The target was the alpha fucosidase A-like C-terminal domain-containing protein from Streptomyces.

Target sequence: MEILPALPAAWPDGSVRGLRARGGVTVDITWAGGEPTRIVVTASRTGELTLHSGLFTGGEKKMKARAGGRYVFTG

Starting minibinder sequence: SGSSSVDVDVDVDPDGKKVIVKIKAKNLKPSEVDDTIERLRSKLIERGVEPPEEALEAIKALLESASSGELNLIAPPPG

Backbone model:
């Protein structure tokens, strides 16, 4: 599952809040200086997630989430 | 089908150095994404801002990947 496939490179600062992605995941993202600085994932069900972002080494992070779980990632 | 709503707001900083775009969407259908982008383009033009094509494409990709959300963007200075 891809949470945020691309940031707008021409818009180096911004945020998205309450983004309802497929699979029952809500995502908050903040970016500054053209780079993501914070990602919060809130899962509605237990399962595996693959997060795509420049925040992660290699461009992705695989994780296992629990229903109701909230997971915070920073650079 | 459920009801959908999209609110698009564009503000220009009084100093003319930043353009702030807010898009709030609820139950956005894929067929509504192109209309939403055109509304954004029109509001930017009304404020005297030529929208960067790369930015519009990125926003379109975000809207296509999600059904709801609140997007707050700070655009680069014009020209």
């Amino acid at each position: 599952m891809e949470i945020l496939p691309a940031l707008p490179a021409a818009w180096p600062d911004g945020s998205v809040r309450g983004l309802r992605a497929r699979g029952g995941v809500t995502v908050d993202i903040t970016w500054a200086g053209g780079e993501p600085t914070r990602i919060v994932v809130t899962a509605s069900r237990t399962g595996e997630l693959t997060l795509h972002s420049g925040l992660f080494t290699g461009g992705e992070k695989k994780m296992k989430a629990r229903a109701g779980g909230r997971y915070v990632f920073t650079g | 089908s459920g009801s959908s709503s999209v609110d698009v707001d564009v503000d220009v900083d009084p100093d003319g150095k930043k353009v702030i775009v807010k898009i709030k969407a609820k139950n956005l259908k894929p067929s509504e994404v192109d209309d939403t982008i055109e509304r954004l383009r029109s509001k930017l033009i009304e404020r005297g801002v030529e929208p960067p094509e790369e930015a519009l494409e990125a926003i379109k990709a975000l809207l296509e990947s999600a059904s709801s959300g609140e997007l707050n963007l700070i655009a680069p200075p014009p020209g």

All structures and effects on binding described here were predicted computationally, and none was measured in the laboratory.

The first step made two changes to the binder, A66→P and E70→D. A66, in a loop, lay against target L19, while E70, in the third strand, shared a backbone hydrogen bond with target R17. The pair was computed to be unfavorable, and the starting design remained the parent sequence. No reliable pose emerged, but proline may have constrained the loop, and aspartate generally suits a strand less well than glutamate.

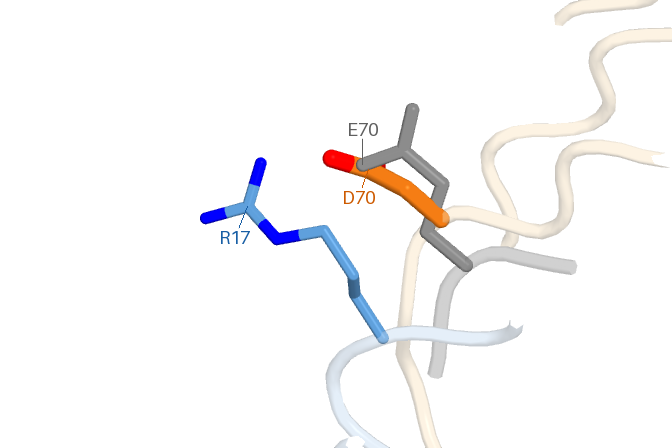
Binder change E70→D near target R17, with the old side chain in gray, the new one in orange and the target in blue. Each close-up shows one of several predicted models, with close polar atoms joined by dashes; the text follows the consensus of the predictions, so the two can differ.

The second step combined L62→P, in the binder's second helix, with L73→E, in its third strand. L62 had touched target L4, and L73 had rested against target W11 and W31. This variant was computed to be unfavorable and was set aside. Its placement was uncertain, although both changes carried plausible costs: proline disrupts helices, and a carboxylate is a poor substitute for leucine against two indole rings.

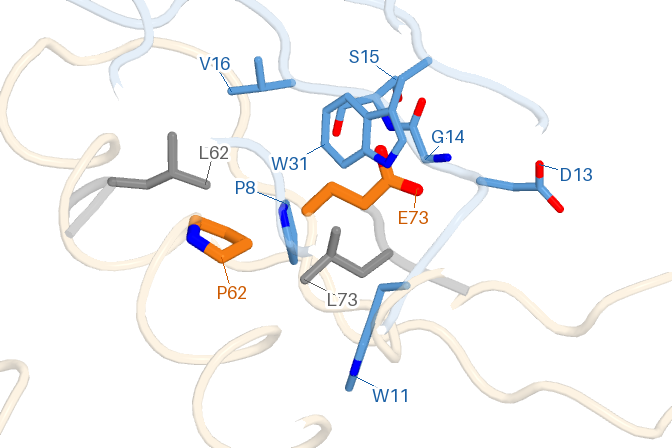
L73→E and L62→P overlaid on the parent pose, with target residues including P8, W11 and W31.

In the third step, A66→L and E70→F replaced the binder residues that met target L19 and R17, respectively. The computed effect was unfavorable, leaving the parent sequence unchanged. Without a dependable model of the complex, the loss could not be traced to either of the bulkier side chains.

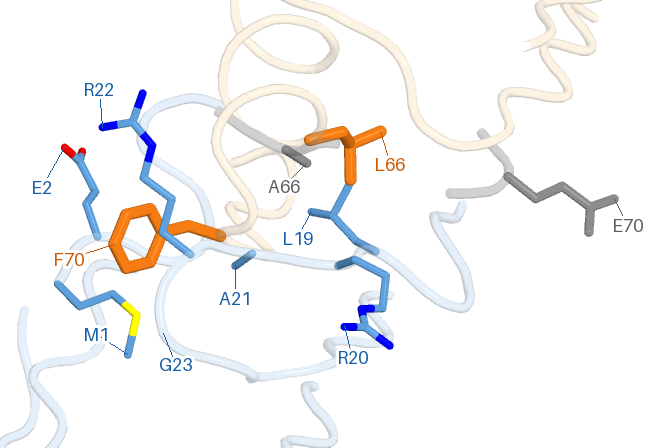
E70→F and A66→L overlaid on the parent pose, with target residues including L19, R20 and R22.

The fourth step paired A66→V, at the contact with target L19, with L71→I, where the binder's leucine lay against target V16. These changes were computed to be strongly favorable, and both entered the parent sequence. V66 kept the contact with target L19, whereas I71 only grazed target S15 and V16. The binder also shifted: backbone pairing with target R20 passed from binder S67 and S68 to S65, S67 settled against that arginine, and the backbone of binder A55 gained a hydrogen bond to target W11. The β-branched side chains may have favored a better-fitting arrangement of loop and strand, though neither could be credited alone.

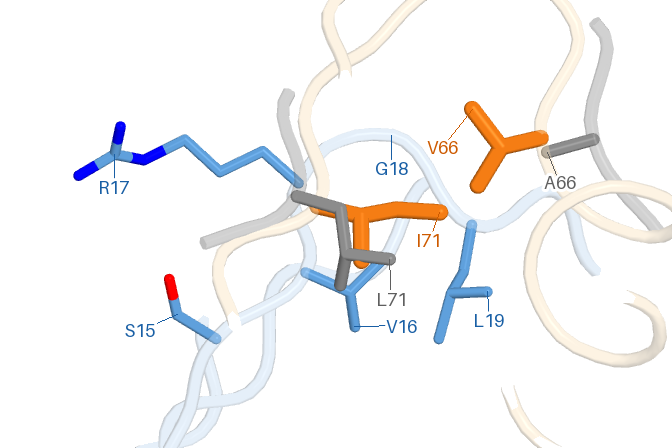
A66→V and L71→I beside target S15 through L19, with the earlier binder overlaid on the new pose.

Next came A58→D and S65→H, both in the binder's second helix. A58 had touched target P8, and S65 had paired with the backbone of target R20. The combination was computed to be favorable and was carried forward as the new parent sequence. D58 stayed against target P8 and added hydrogen bonds to the backbone of target A9 and A10, while H65 preserved the pairing with R20 and also reached target L19. A short carboxylate is well suited to accepting hydrogen bonds from a loop's backbone amides, and the imidazole offered more surface to the leucine, so either change could have contributed.

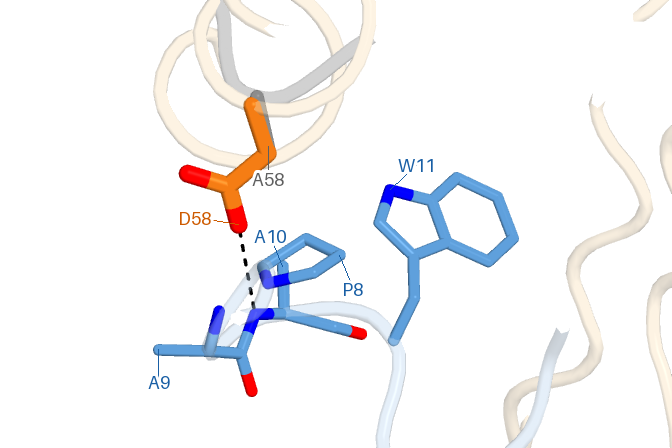
A58→D beside target P8, A9, A10 and W11.

The sixth step introduced I74→K and A75→G into the third strand, where I74 paired with the backbone of target D13 and A75 touched target W11. Computed to be strongly unfavorable, the variant was discarded. It could not be placed with confidence, but glycine removed the methyl group that had met the tryptophan and may also have loosened the strand.

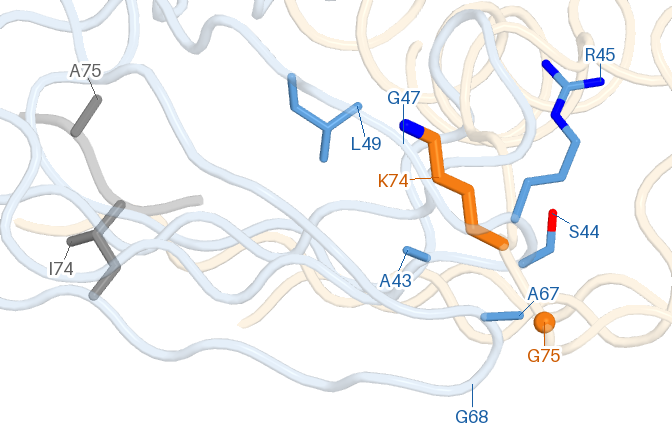
I74→K and A75→G overlaid on the parent pose, with target residues including S44, R45 and L49.

In the seventh step, H65→S and V66→A restored two starting residues. Both H65 and V66 had contacted target L19, and H65 had also paired with target R20. The reversion was computed to be unfavorable and was not retained. A66 still touched L19, but S65 did not, and the backbones of binder E64, S65 and A66 now bonded to target R22. Pairing with target R20 returned to binder S67 and S68, as in the starting design. Together with the fourth step, this suggested that valine at position 66 helped set the loop's alignment, although it was never changed alone.

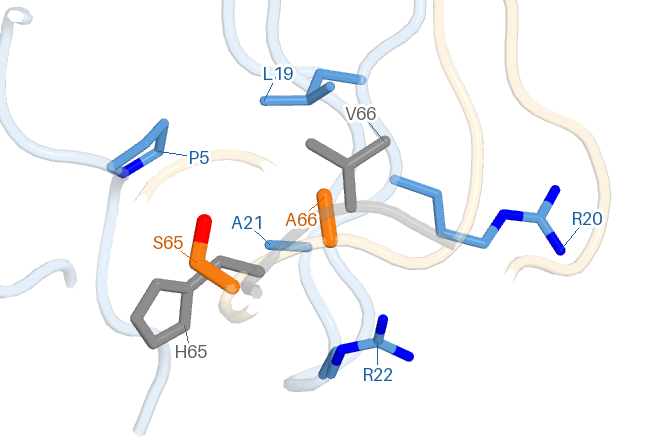
V66→A and H65→S near target L19 through R22, with the earlier binder overlaid on the new pose.

The eighth step combined E70→Q with A75→I. In the parent sequence, E70 both paired with and lay against target R17, and A75 touched target W11. The computed outcome was strongly unfavorable, and neither change was kept. Q70 retained the backbone bond but no longer leaned on the arginine, while I75 still met the tryptophan. These modest differences did not clearly explain so large an effect, though the lost negative charge or the added bulk may have mattered.

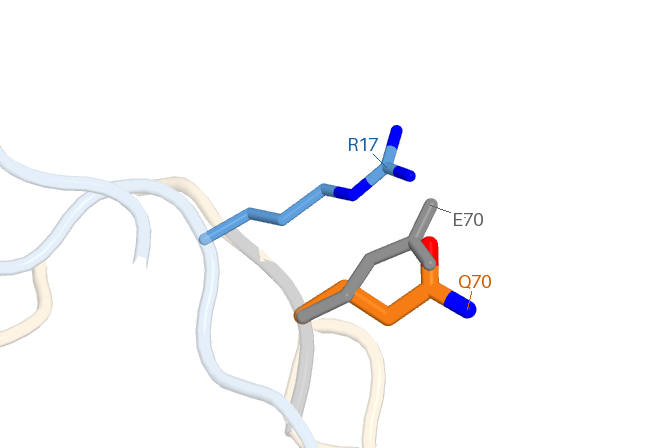
E70→Q beside target R17.

N72→S and L73→W followed. Binder N72 had bonded to target S15 through both backbone and side chain, and L73 had contacted target W11 and W31. This pair was computed to be markedly unfavorable and was dropped. S72 kept only the backbone bond, and W73 touched only W11. Elsewhere, binder V21 lost contact with target W11, and binder D58 lost its bond to target A10. A new salt bridge from binder E70 to target R17 and a contact from binder L62 to target L4 did not compensate. The indole may have been too large for the space that leucine had filled.

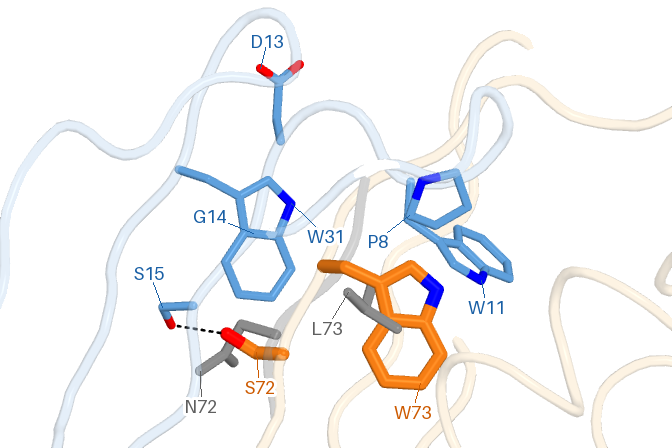
L73→W and N72→S with target residues including W11, S15 and W31.

The tenth step exchanged two isoleucines for their isomer, I71→L and I74→L. The former had brushed target S15 and V16, and the latter had paired with target D13. The exchange was computed to be strongly unfavorable, so the parent sequence stood. No trustworthy pose was obtained, but the loss of β-branching may have made the strand less inclined to stay extended.

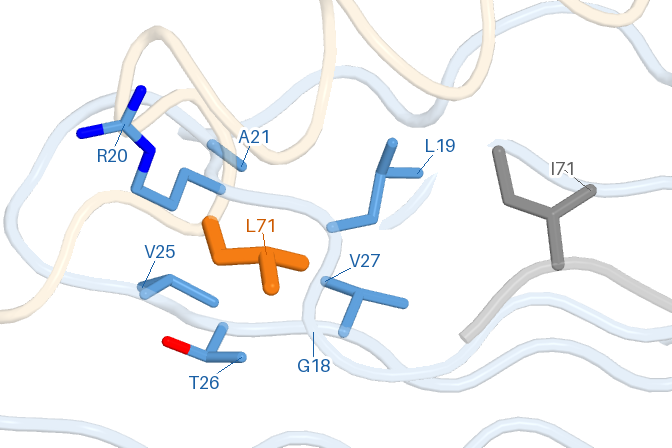
I71→L overlaid on the parent pose, with target residues including G18, L19 and R20.

In the eleventh step, E54→K altered a helix residue that skimmed target A10, and E70→Q altered the partner of target R17. The variant was rejected after a strongly unfavorable computed result. Its binding mode was unresolved. Because Q70 had also appeared in the eighth step, loss of the acid near the arginine was a possible shared cause, though not an isolated one.

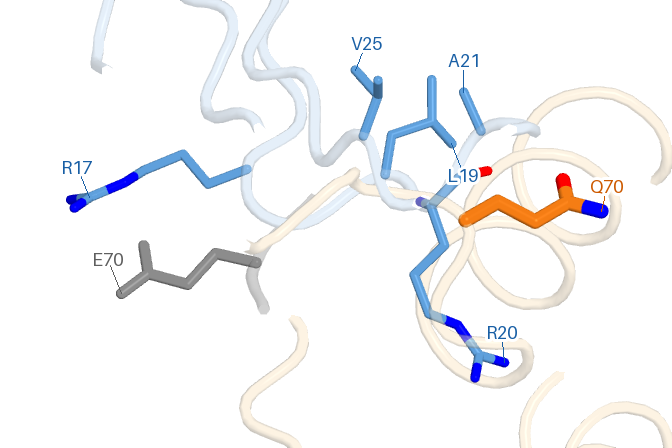
E70→Q overlaid on the parent pose, with target residues including R17, L19 and R20.

The twelfth step made D58→F and N72→G. Binder D58 had touched target P8 and bonded to A9 and A10, while N72 had bonded to target S15. Together the changes were computed to be highly unfavorable and were not adopted. The pose was uncertain, but neither replacement could supply the former side-chain hydrogen bonds, and glycine probably made the strand more flexible.

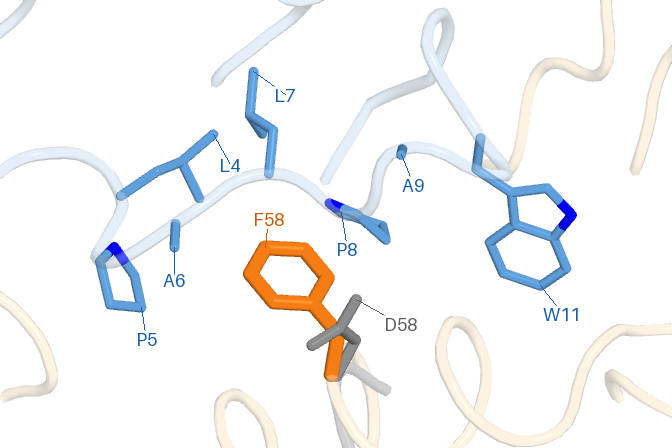
D58→F with target residues including P8, A9 and W11.

The same binder positions, facing target P8 through A10 and target S15, were then changed by D58→L and N72→P. This combination was computed to be strongly unfavorable and was set aside. Although no reliable complex was available, leucine could not have accepted the aspartate's hydrogen bonds, and proline lacks the backbone amide hydrogen used in strand pairing.

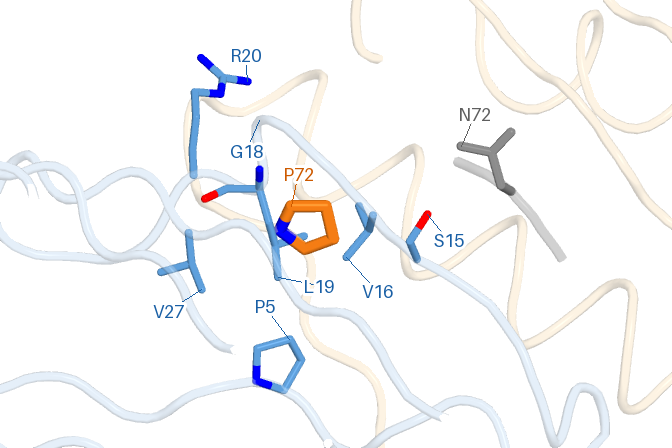
N72→P overlaid on the parent pose, with target residues including S15, V16 and G18.

The fourteenth step combined D58→N, at the contact with target P8 through A10, with L73→F, at the contact with target W11 and W31. The computed effect was strongly unfavorable, and the parent sequence was retained. F73 touched both tryptophans, and N58 lay against target L7 and P8 but made no bonds to A9 or A10. Binder A55 also lost its bond to target W11, while binder L44, P52 and L62 gained contacts with target W11, A10 and P5, respectively. The extra packing apparently could not replace the hydrogen bonds, which may have been lost because the neutral amide was a weaker acceptor or because the phenyl ring displaced the helix.

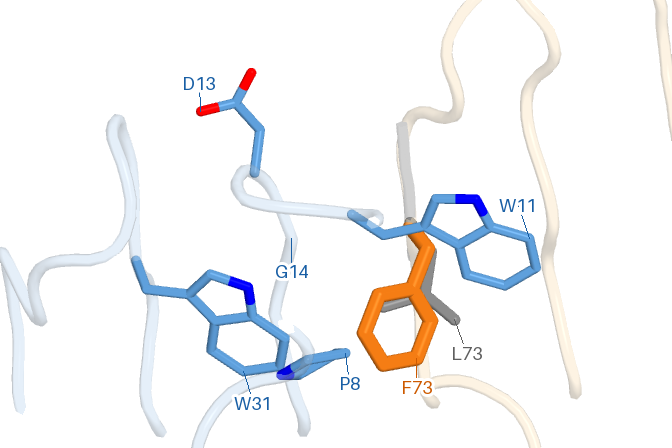
L73→F with target P8, W11, D13, G14 and W31.

In the fifteenth step, E70→I and A75→E replaced the strand residues lying against target R17 and W11. The pair was computed to be highly unfavorable and was discarded. Its contacts could not be assigned with confidence, but removing an acid beside an arginine and adding one beside an indole could both have been costly.

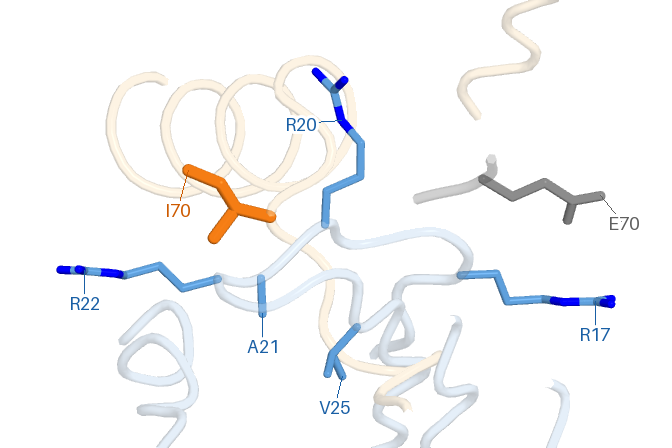
E70→I overlaid on the parent pose, with target residues including R17, R20 and R22.

The sixteenth step introduced I74→G and P76→H. I74 had paired with target D13, and P76, in the binder loop beyond the strand, had lightly touched target P12. The result was computed to be strongly unfavorable, and neither change was carried forward. No convincing pose was found. Replacing both a β-branched residue and a proline may have left the end of the strand too mobile.

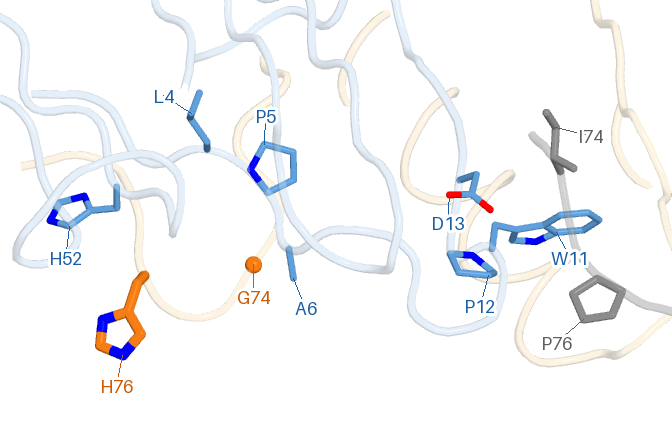
I74→G and P76→H overlaid on the parent pose, with target residues including W11, P12 and D13.

E54→R and A75→D were tested next, at a marginal contact with target A10 and a closer one with target W11. They were computed to be markedly unfavorable and were dropped. The binder's position was again doubtful, but aspartate, like glutamate before it, would have put a charge where a methyl group had met the tryptophan.

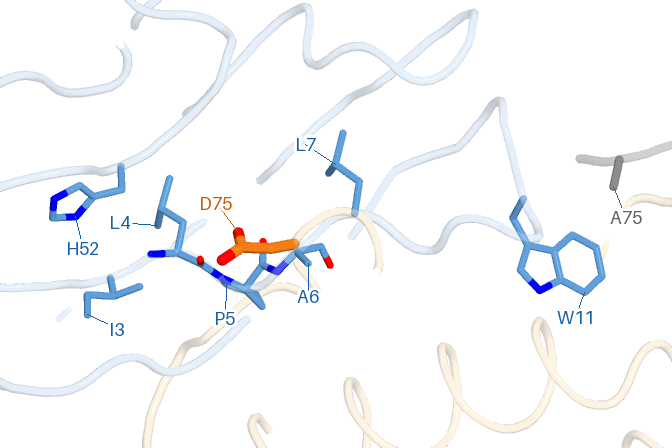
A75→D overlaid on the parent pose, with target residues including L4, L7 and W11.

The eighteenth step paired A55→E with S68→G. Binder A55 had rested against target W11 and bonded to it through the backbone, while S68 had only brushed target R17 and G18. With a strongly unfavorable computed outcome, the variant did not replace the parent sequence. E55 touched target A10 and W11 without the backbone bond, G68 grazed target G18, and binder D58 lost its bonds to target A9 and A10. Binder S67 gained a hydrogen bond to target R20, and E70 a salt bridge to target R17. The longer side chain at position 55 may have pushed the helix out of its close fit with the target loop.

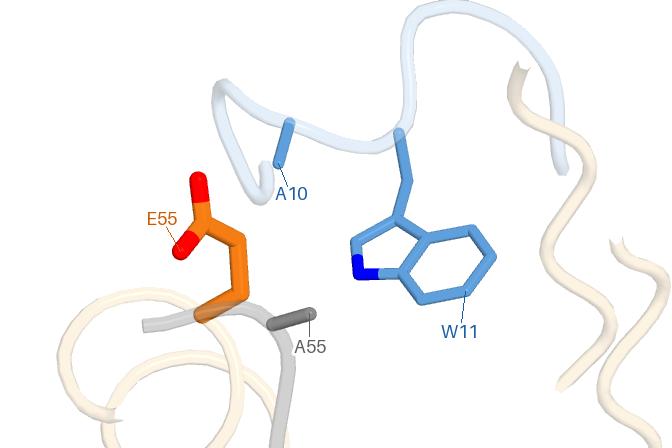
A55→E beside target A10 and W11.

In the nineteenth step, I71→S replaced the light contact with target S15 and V16, and A75→M replaced the contact with target W11. These changes were computed to be strongly unfavorable and were not kept. No dependable structure showed why, although serine may have weakened the strand and methionine may have crowded the tryptophan.

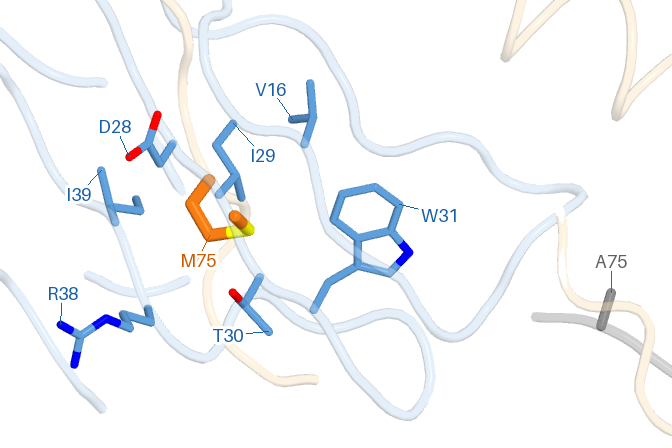
A75→M overlaid on the parent pose, with target residues including V16, I29 and W31.

The best design was therefore the parent sequence established in the fifth step, carrying A58→D, S65→H, A66→V and L71→I. It was computed to be far more favorable than the starting design, and its interface was predicted with confidence.

Final sequence: SGSSSVDVDVDVDPDGKKVIVKIKAKNLKPSEVDDTIERLRSKLIERGVEPPEEALEDIKALLEHVSSGEINLIAPPPG

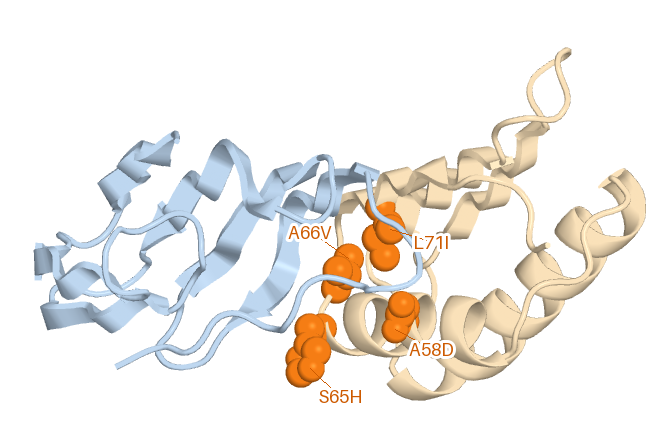
The final complex, with the target in pale blue, the binder in pale orange and the side chains that differ from the start as orange spheres.

Overall, the predictions favored a binder that paired a strand with the target while surrounding target W11 with nonpolar side chains. Binder positions 70, 72 and 74 made the backbone pairing with target R17, S15 and D13. The preferred strand had glutamate at 70 against the arginine, asparagine at 72 bonding to the serine, and β-branched isoleucines at 71 and 74. Binder V21, A55, I59, L73 and A75 enclosed the tryptophan, with small side chains favored at 55 and 75 and a leucine at 73 that also reached target W31. On one flank, binder D58 bonded to the backbone of target A9 and A10 and, with binder L62, covered target P8. On the other, binder H65 and V66 lay against target L19, with H65 pairing to target R20.

The predictions disfavored variants with glycine or proline in the pairing strand, with charge or extra bulk at binder positions 55, 73 and 75, or without the acids at 58 and 70. Because changes were always made in pairs, these preferences for single positions remained inferences. New contacts elsewhere, even a salt bridge, did not rescue predicted binding in any variant that lost hydrogen bonds from binder position 58 to the target loop.